A protein surface that mixes exposed hydrophobic side chains with acidic groups and free backbone atoms sets a binder two tasks at once. It has to cover the greasy parts, and it has to supply hydrogen bonds to the polar groups it cuts off from water. The site considered here, on a bacterial HEAT repeat domain-containing protein, is such a surface. All structures and binding effects below are model predictions, and experiments might show otherwise.

Target sequence: MKTTLSAALICLFLSTPAMSRPLDPAPLDASQFNLGLVGFAGEISPAERHLEAMLRRPEANAVLLSVIDDPRRSPVAKLYALCGLKRMGSGGYEAALVKLRGFEGQVSVMLGDQMFQEDIREAADRIENLECSEGG

Starting minibinder, 92 residues: SPDYKLFERPPRPYPLPDGSVVVLPIPPEIAAQDAAQARPFIEEIVAEFGPMDADEFLRRLKALYRRRGKPPLSEVTLRFAAVLYRRYRLAQ

Co-folded model of the target and the binder:
């Protein structure tokens, strides 16, 4: 004689967001390309925080590649996108790096509490050689 | 090395709101950003220890940064922080 109790109704609340938000790269269009702890306050910039949030989303690779190719995005946004592609180990990173090395112009960067102007290709080379390591 | 280009800026006069002038490698837009970011630290230190002279303020600011593991401020930025602190005191 067996008493089979059905498992109690498990209401898995699949936590659906109230609204599925598209991954928005616009906050990467900052006035400065800042990595790490910068400024008087010694804090991570809002644009870099936004990049880190983007990298947790599965569509990040496609969106960041689209930033590289979108003529409406600033050089700063493209440099954040290149950084993100490197951090995630994207197969599109090398092609993106070549594209950014072809750009002319300068961006403002902060190193610690001081601001400098840096050629876009120098900033791209700094990402390649010194910054944005995968997992770091 | 390529890194020296990122740190070099010509020094230039930077007028301060109190009428004094310093020779800083800080562009005006960064000075405005520094002023906005400095204000909460000034308020925090004064709230904990009361008003003080600028030398003591800088000692407390440096100690706060060490305790919180923040990157040390450059000497140029520390001189500007002292000016910002003096102005804060005058406005009280």
């Amino acid at each position: 004689m067996k008493t089979t109790l059905s498992a109690a109704l498990i209401c898995l609340f699949l936590s659906t967001p109230a609204m599925s938000r598209p991954l928005d790269p616009a906050p990467l269009d900052a006035s400065q390309f800042n990595l790490g702890l910068v400024g008087f306050a010694g804090e991570i910039s809002p644009a870099e925080r936004h990049l880190e949030a983007m990298l947790r989303r599965p569509e990040a690779n496609a969106v960041l590649l689209s930033v590289i190719d979108d003529p409406r995005r600033s050089p700063v946004a493209k440099l954040y996108a290149l950084c993100g592609l490197k951090r995630m180990g994207s197969g599109g990173y090398e092609a993106a790096l070549v594209k950014l090395r072809g750009f002319e112009g300068q961006v403002s960067v902060m190193l610690g509490d001081q601001m400098f102007q840096e050629d876009i290709r120098e900033a791209a080379d700094r990402i390649e050689n010194l910054e944005c390591s995968e997992g770091g | 090395s390529p890194d020296y280009k990122l740190f070099e800026r010509p020094p230039r006069p930077y007028p301060l709101p109190d009428g004094s002038v310093v020779v800083l490698p800080i562009p005006p837009e960064i000075a405005a950003q520094d002023a906005a970011q400095a204000r909460p630290f000034i308020e925090e230190i004064v709230a904990e220890f009361g008003p003080m002279d600028a030398d003591e303020f800088l000692r407390r600011l440096k100690a706060l940064y060490r305790r919180r593991g923040k990157p040390p401020l450059s000497e140029v930025t520390l001189r500007f922080a002292a000016v910002l602190y003096r102005r804060y005191r005058l406005a009280q």

In the starting design, binder residues Asp34, Ala38, Phe41, Leu73, Thr77 and Ala81 gather around Phe40, in a loop of the target. The binder's Gln37, Tyr65 and Lys70 hydrogen-bond to that loop's backbone, and its Ser74 and Thr77 to target Asp113. Nearer the binder's N-terminus, Arg9, Pro27 and Ile30 lie against target Met115, and Phe7 against target Phe116. Each mutant is made from the running best and compared with it, beginning with this design.

The first mutant, D34M, ranks far worse. Asp34, in the binder's first helix, rests against target Phe40, and with methionine there the binder has no reliable placement. A hydrophobic residue might seem the natural neighbour for a phenyl ring, but the position may need a shorter or more polar side chain.

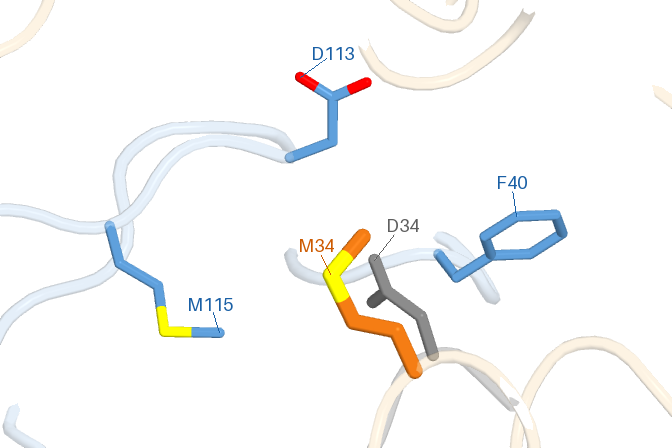
D34M near target Phe40, Asp113 and Met115, with the old side chain in gray, the new one in orange and target residues in blue. These views use one predicted model apiece and draw its polar contacts as dashes; the text counts only contacts that most of the models share.

With R9P, the modelled interface improves, and this mutant becomes the running best. Arg9, in a binder loop, leans on target Met115, whereas the proline makes no lasting contact with the target. Its contacts therefore do not explain the gain. Proline restricts backbone rotation, so it may favor a useful loop shape.

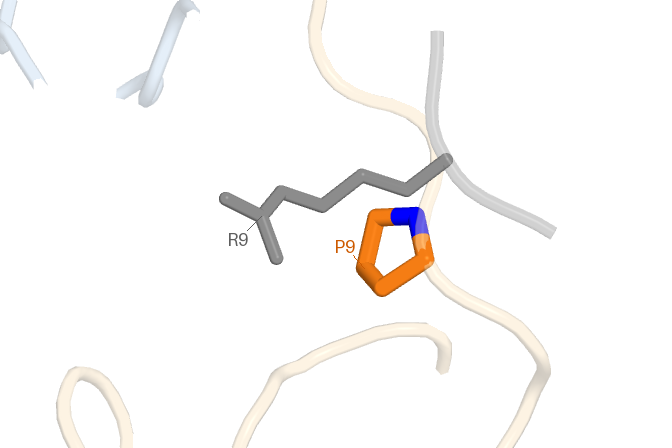
R9P, with the old binder laid onto the new pose and no target residue close enough to draw.

The predicted effect of L61F is strongly negative. Leu61, in the second helix, only grazes target Phe40, and the mutant's position on the target is uncertain. A larger, rigid ring plausibly crowds the space around Phe40 or disturbs the binder's own packing.

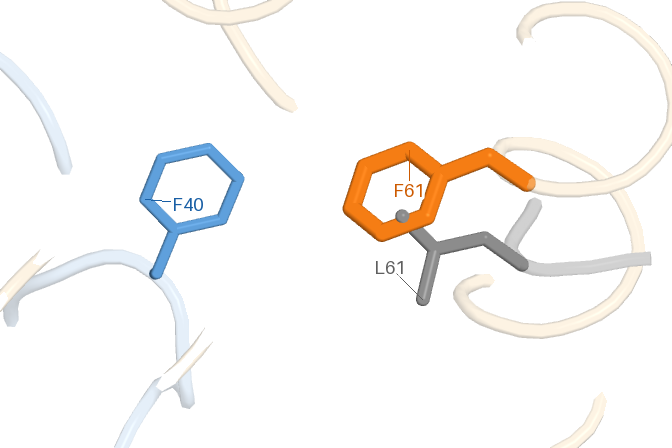
L61F beside target Phe40.

F41W makes the modelled interface deteriorate sharply. The binder's Phe41, in the first helix, covers target Phe40 and Ala41, while the tryptophan version yields no convincing complex. Both residues are aromatic, which suggests that the size or shape of the indole is the difficulty.

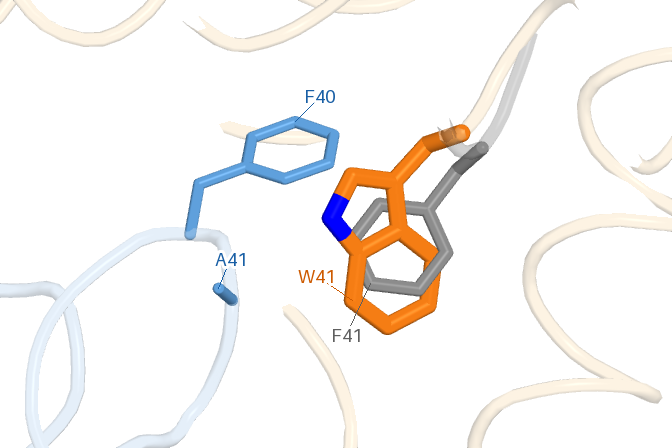
F41W laid onto the earlier design's pose, with target Phe40 and Ala41.

S74N ranks far below the running best. Ser74, in a binder loop, hydrogen-bonds to target Asp113 through its backbone and its hydroxyl, and also touches target Gln114. With asparagine, the docking becomes unreliable. An amide can donate hydrogen bonds too, but probably not with the geometry of serine's short side chain.

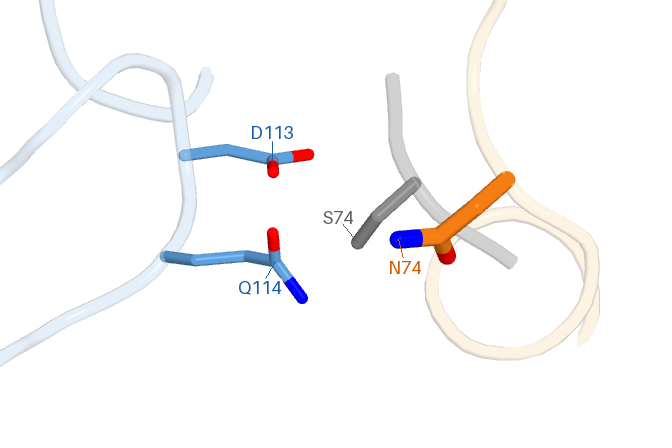
S74N laid onto the earlier design's pose, with target Asp113 and Gln114.

Together, F7L and Q33H have a large negative predicted effect. In the running best, the binder's loop residue Phe7 lies against target Met115 and pairs with it backbone to backbone, while Gln33, in the first helix, just brushes target Gln32. The double mutant has no well-defined placement, and the two mutations' effects cannot be separated.

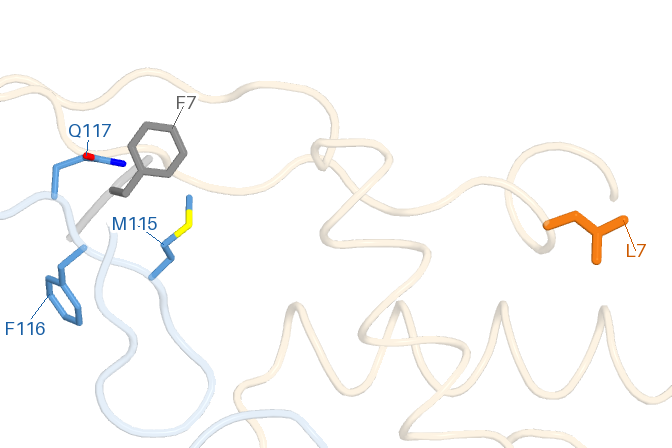
F7L laid onto the earlier design's pose, with target Met115, Phe116 and Gln117.

When E29R is combined with F41H, the modelled interface deteriorates severely. Both lie in the first helix, where Glu29 has no regular partner on the target and Phe41 meets target Phe40 and Ala41. No dependable complex emerges. Putting a smaller, polar ring at a hydrophobic contact is the likelier cause, although the charge reversal may contribute.

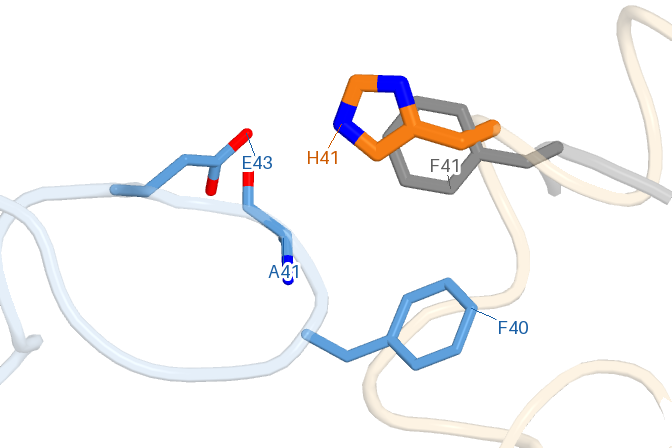
F41H laid onto the earlier design's pose, with target Phe40, Ala41 and Glu43.

Q33L on its own ranks far worse. The binder's Gln33 makes only glancing contact with target Gln32, yet exchanging its amide for a hydrocarbon leaves the whole docking in doubt. The contacts do not account for so large an effect.

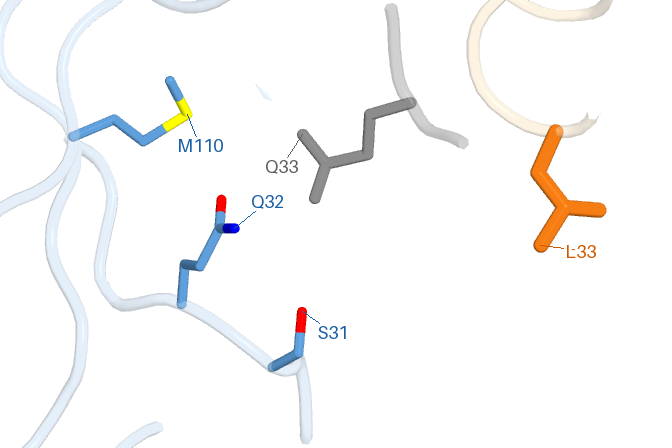
Q33L laid onto the earlier design's pose, with target Ser31, Gln32 and Met110.

For F7I paired with S74R, the predicted effect is strongly negative. The pair alters the binder's contacts with target Met115 and Asp113, and the mutant cannot be placed with confidence. Arginine complements aspartate in charge, but may be too long for a spot where serine sits close. Isoleucine could also share the blame.

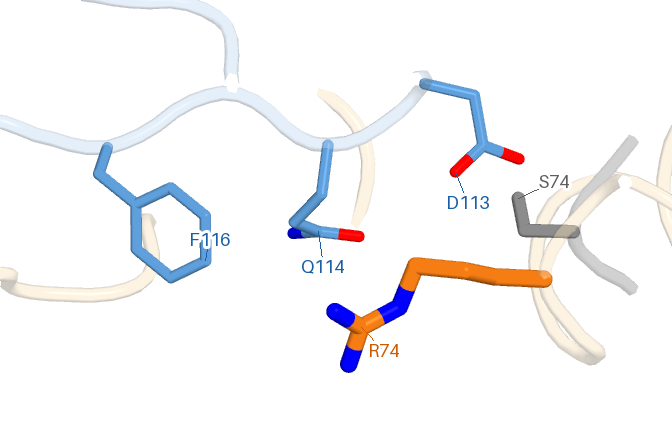
S74R near target Asp113, Gln114 and Phe116.

The F41L mutant ranks far worse. Leucine still reaches target Phe40 but gives up Ala41, and the binder shifts. Its Gln37 loses the hydrogen bonds to the backbone of those residues, and its Leu73 leaves target Asp113. New contacts, from binder Pro27, Gln33 and Asp34 to target Gln32, Glu43 and Gly39 respectively, do not compensate. The phenyl ring apparently helps hold its neighbours in register.

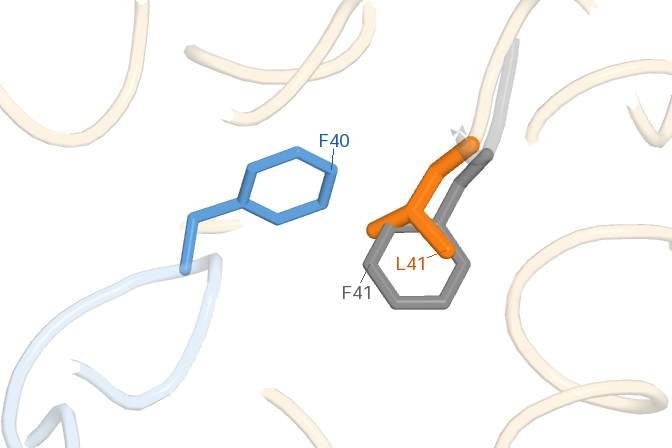
F41L beside target Phe40, with the old binder laid onto the new pose.

With D3K and F7V together, the modelled interface improves, and both mutations are carried forward. In the binder's N-terminal loop, Asp3 has no stable target contact, while Lys3 lightly touches target Glu122. The backbone hydrogen bond of residue 7 moves from target Met115 to Gln117. Binder Leu6 now also meets target Glu118, and Pro9 settles on target Met115. The loop seems to lie differently along the target strand, perhaps helped by charge attraction, but neither mutation can be credited alone.

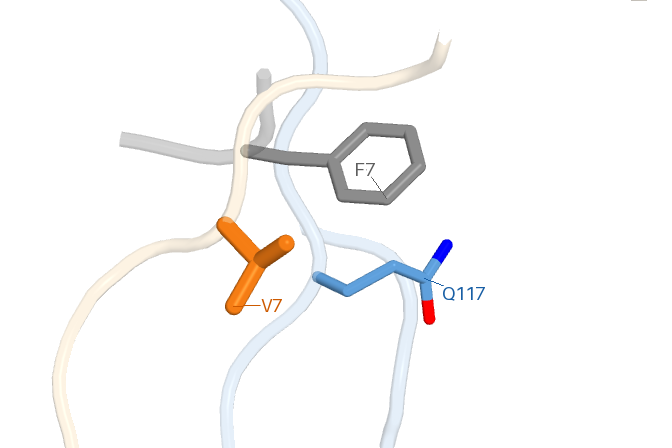
F7V beside target Gln117, with the old binder laid onto the new pose.

F41E has a strongly negative predicted effect. The binder ring that covers target Phe40 and Ala41 gives way to a carboxylate, and no trustworthy arrangement remains. This probably sacrifices hydrophobic packing while adding the cost of stripping water from a charge.

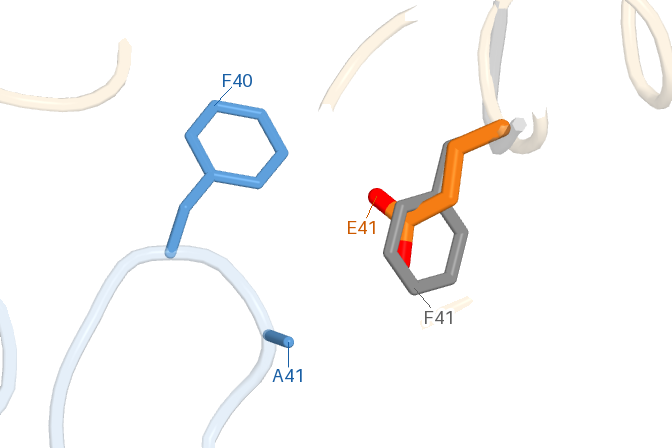
F41E laid onto the earlier design's pose, with target Phe40 and Ala41.

Under K70Y, the modelled interface deteriorates greatly. Lys70 reaches from a binder loop to hydrogen-bond with the backbone of target Ala41, whereas the tyrosine mutant has no clear docking. A flexible chain tipped with an amine can presumably find that carbonyl where a rigid phenol cannot.

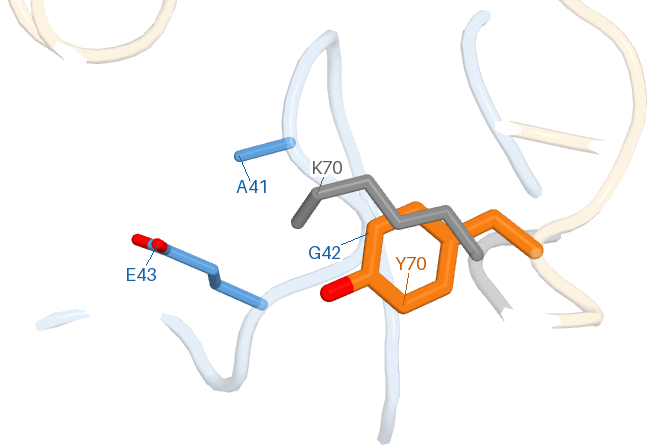
K70Y near target Ala41, Gly42 and Glu43.

Y4H ranks better and becomes the running best. In the binder's N-terminal loop, Tyr4 lies against target Glu122 and hydrogen-bonds to it through the binder backbone. Histidine keeps that bond but rests against Arg126 of the same target helix. The smaller polar ring may fit this charged surface more comfortably.

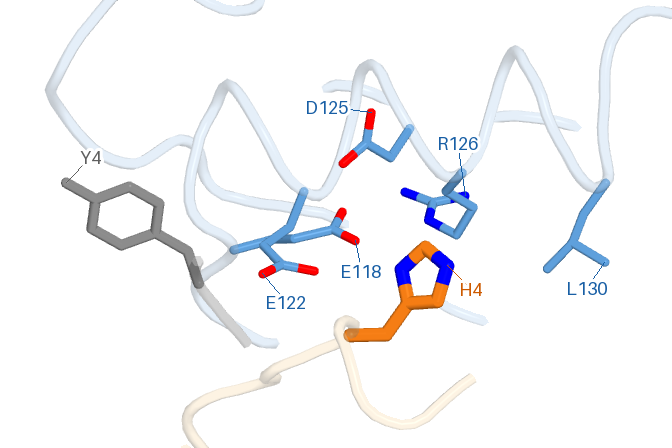
Y4H with target Glu118, Glu122, Asp125, Arg126 and Leu130, the old binder laid onto the new pose.

The predicted effect of A38I is negative and large. The methyl group of Ala38, in the first helix, sits directly against target Phe40, and with isoleucine the complex is poorly defined. The branched side chain likely takes up room that the target's ring needs.

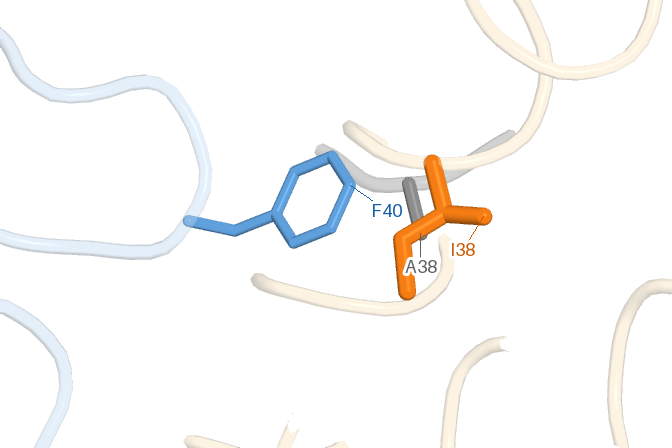
A38I beside target Phe40.

L6F ranks about level with the running best, so leucine stays. The binder's loop residue Leu6 contacts target Leu111, Phe116 and Glu118. Phenylalanine keeps these and extends to target Val109 and Arg126, while binder Glu8 gains contact with Phe116. There appears to be room here, but broader contact need not improve the prediction.

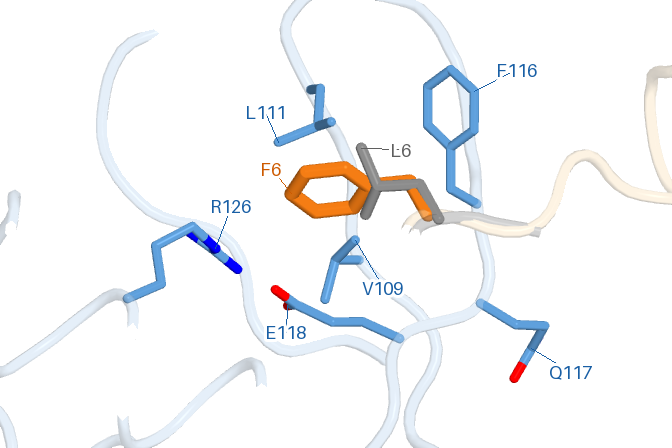
L6F among target Val109, Leu111, Phe116, Gln117, Glu118 and Arg126.

With Y65I, the modelled interface deteriorates sharply. Tyr65, in the second helix, hydrogen-bonds to the backbone of target Phe40. Isoleucine has neither the hydroxyl nor the reach, which may be why the mutant finds no reliable seat on the target.

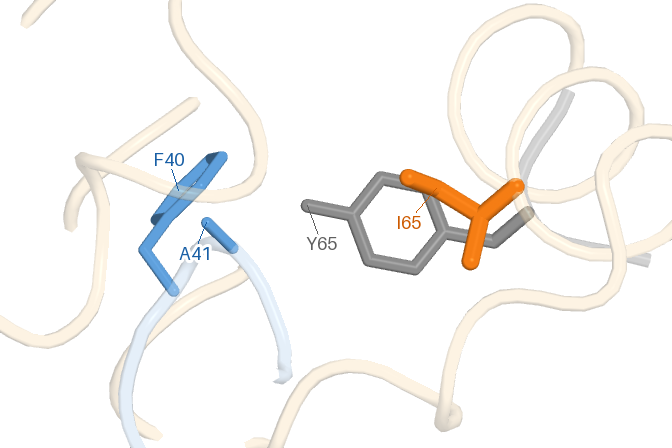
Y65I laid onto the earlier design's pose, with target Phe40 and Ala41.

The mutant carrying A38Y and T77M ranks far worse. Ala38 and Thr77 both border target Phe40, and Thr77, in the third helix, also touches and hydrogen-bonds to target Asp113. The mutant's placement is uncertain. Added bulk at either position or the missing threonine hydroxyl could be responsible.

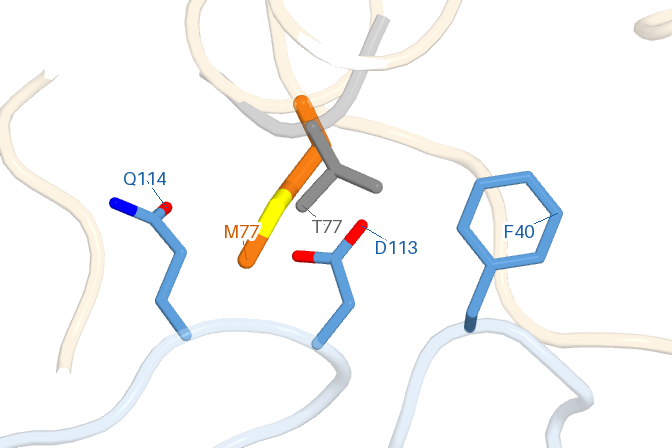
T77M laid onto the earlier design's pose, with target Phe40, Asp113 and Gln114.

For D34L, the predicted effect is negative. Leucine touches target Phe40 as aspartate does. Binder Leu61 and Tyr65 now press on that residue too, and Thr77 gains a hydrogen bond to the backbone of target Asp113. However, binder Gln37 loses its packing and its hydrogen bond with target Ala41, which may outweigh the gains. As with methionine, a hydrophobic replacement seems to suit this position less than aspartate.

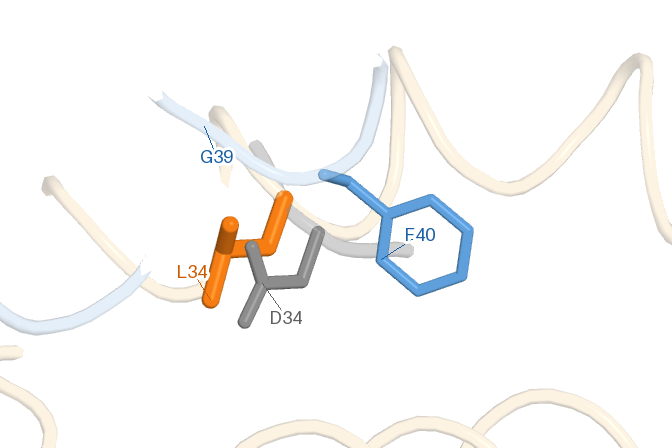
D34L near target Gly39 and Phe40.

The best design overall carries D3K, Y4H, F7V and R9P. It ranks far better than the start, and its interface is predicted with confidence.

Final sequence: SPKHKLVEPPPRPYPLPDGSVVVLPIPPEIAAQDAAQARPFIEEIVAEFGPMDADEFLRRLKALYRRRGKPPLSEVTLRFAAVLYRRYRLAQ

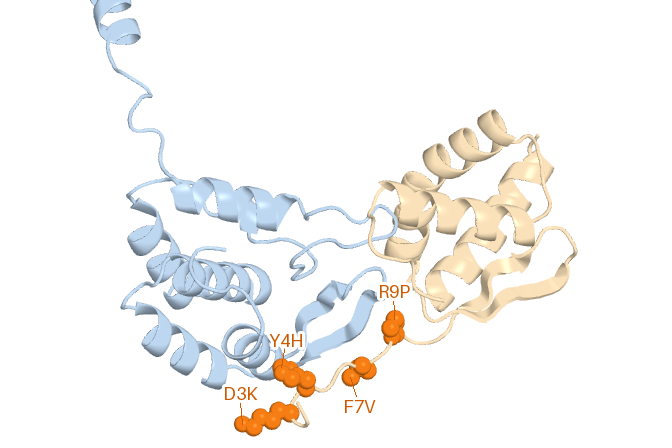
The whole final complex, with the target in pale blue, the binder in pale orange and the side chains that differ from the start as orange spheres.

The predictions favor a binder that fits closely around target Phe40, using Asp34, Ala38, Phe41, Leu73, Thr77 and Ala81. Position 41 does best with phenylalanine, ahead of larger, aliphatic, polar and charged alternatives. Position 38 favors a small side chain, and position 34 favors aspartate over the hydrophobic residues tried. Extra bulk around this pocket, including at binder Leu61, is best avoided.

They also favor keeping the polar groups at the pocket's edge: the binder's Gln37 amide, Tyr65 hydroxyl and Lys70 amine for the backbone of target Phe40 and Ala41, and the short hydroxyl side chains of Ser74 and Thr77 for target Asp113. Single mutations support this directly at positions 65, 70 and 74. Binder Gln33 is worth keeping too, although the reason is unclear.

The predicted gains all come from the binder's N-terminal loop, which runs along a target strand to a charged helix. Here the favored arrangement is proline at position 9, valine at 7 together with lysine at 3, histidine at 4, and a hydrophobic residue at 6, where leucine and phenylalanine serve about equally. Across the site, enlarging a side chain simply to add hydrophobic contact brings no predicted benefit.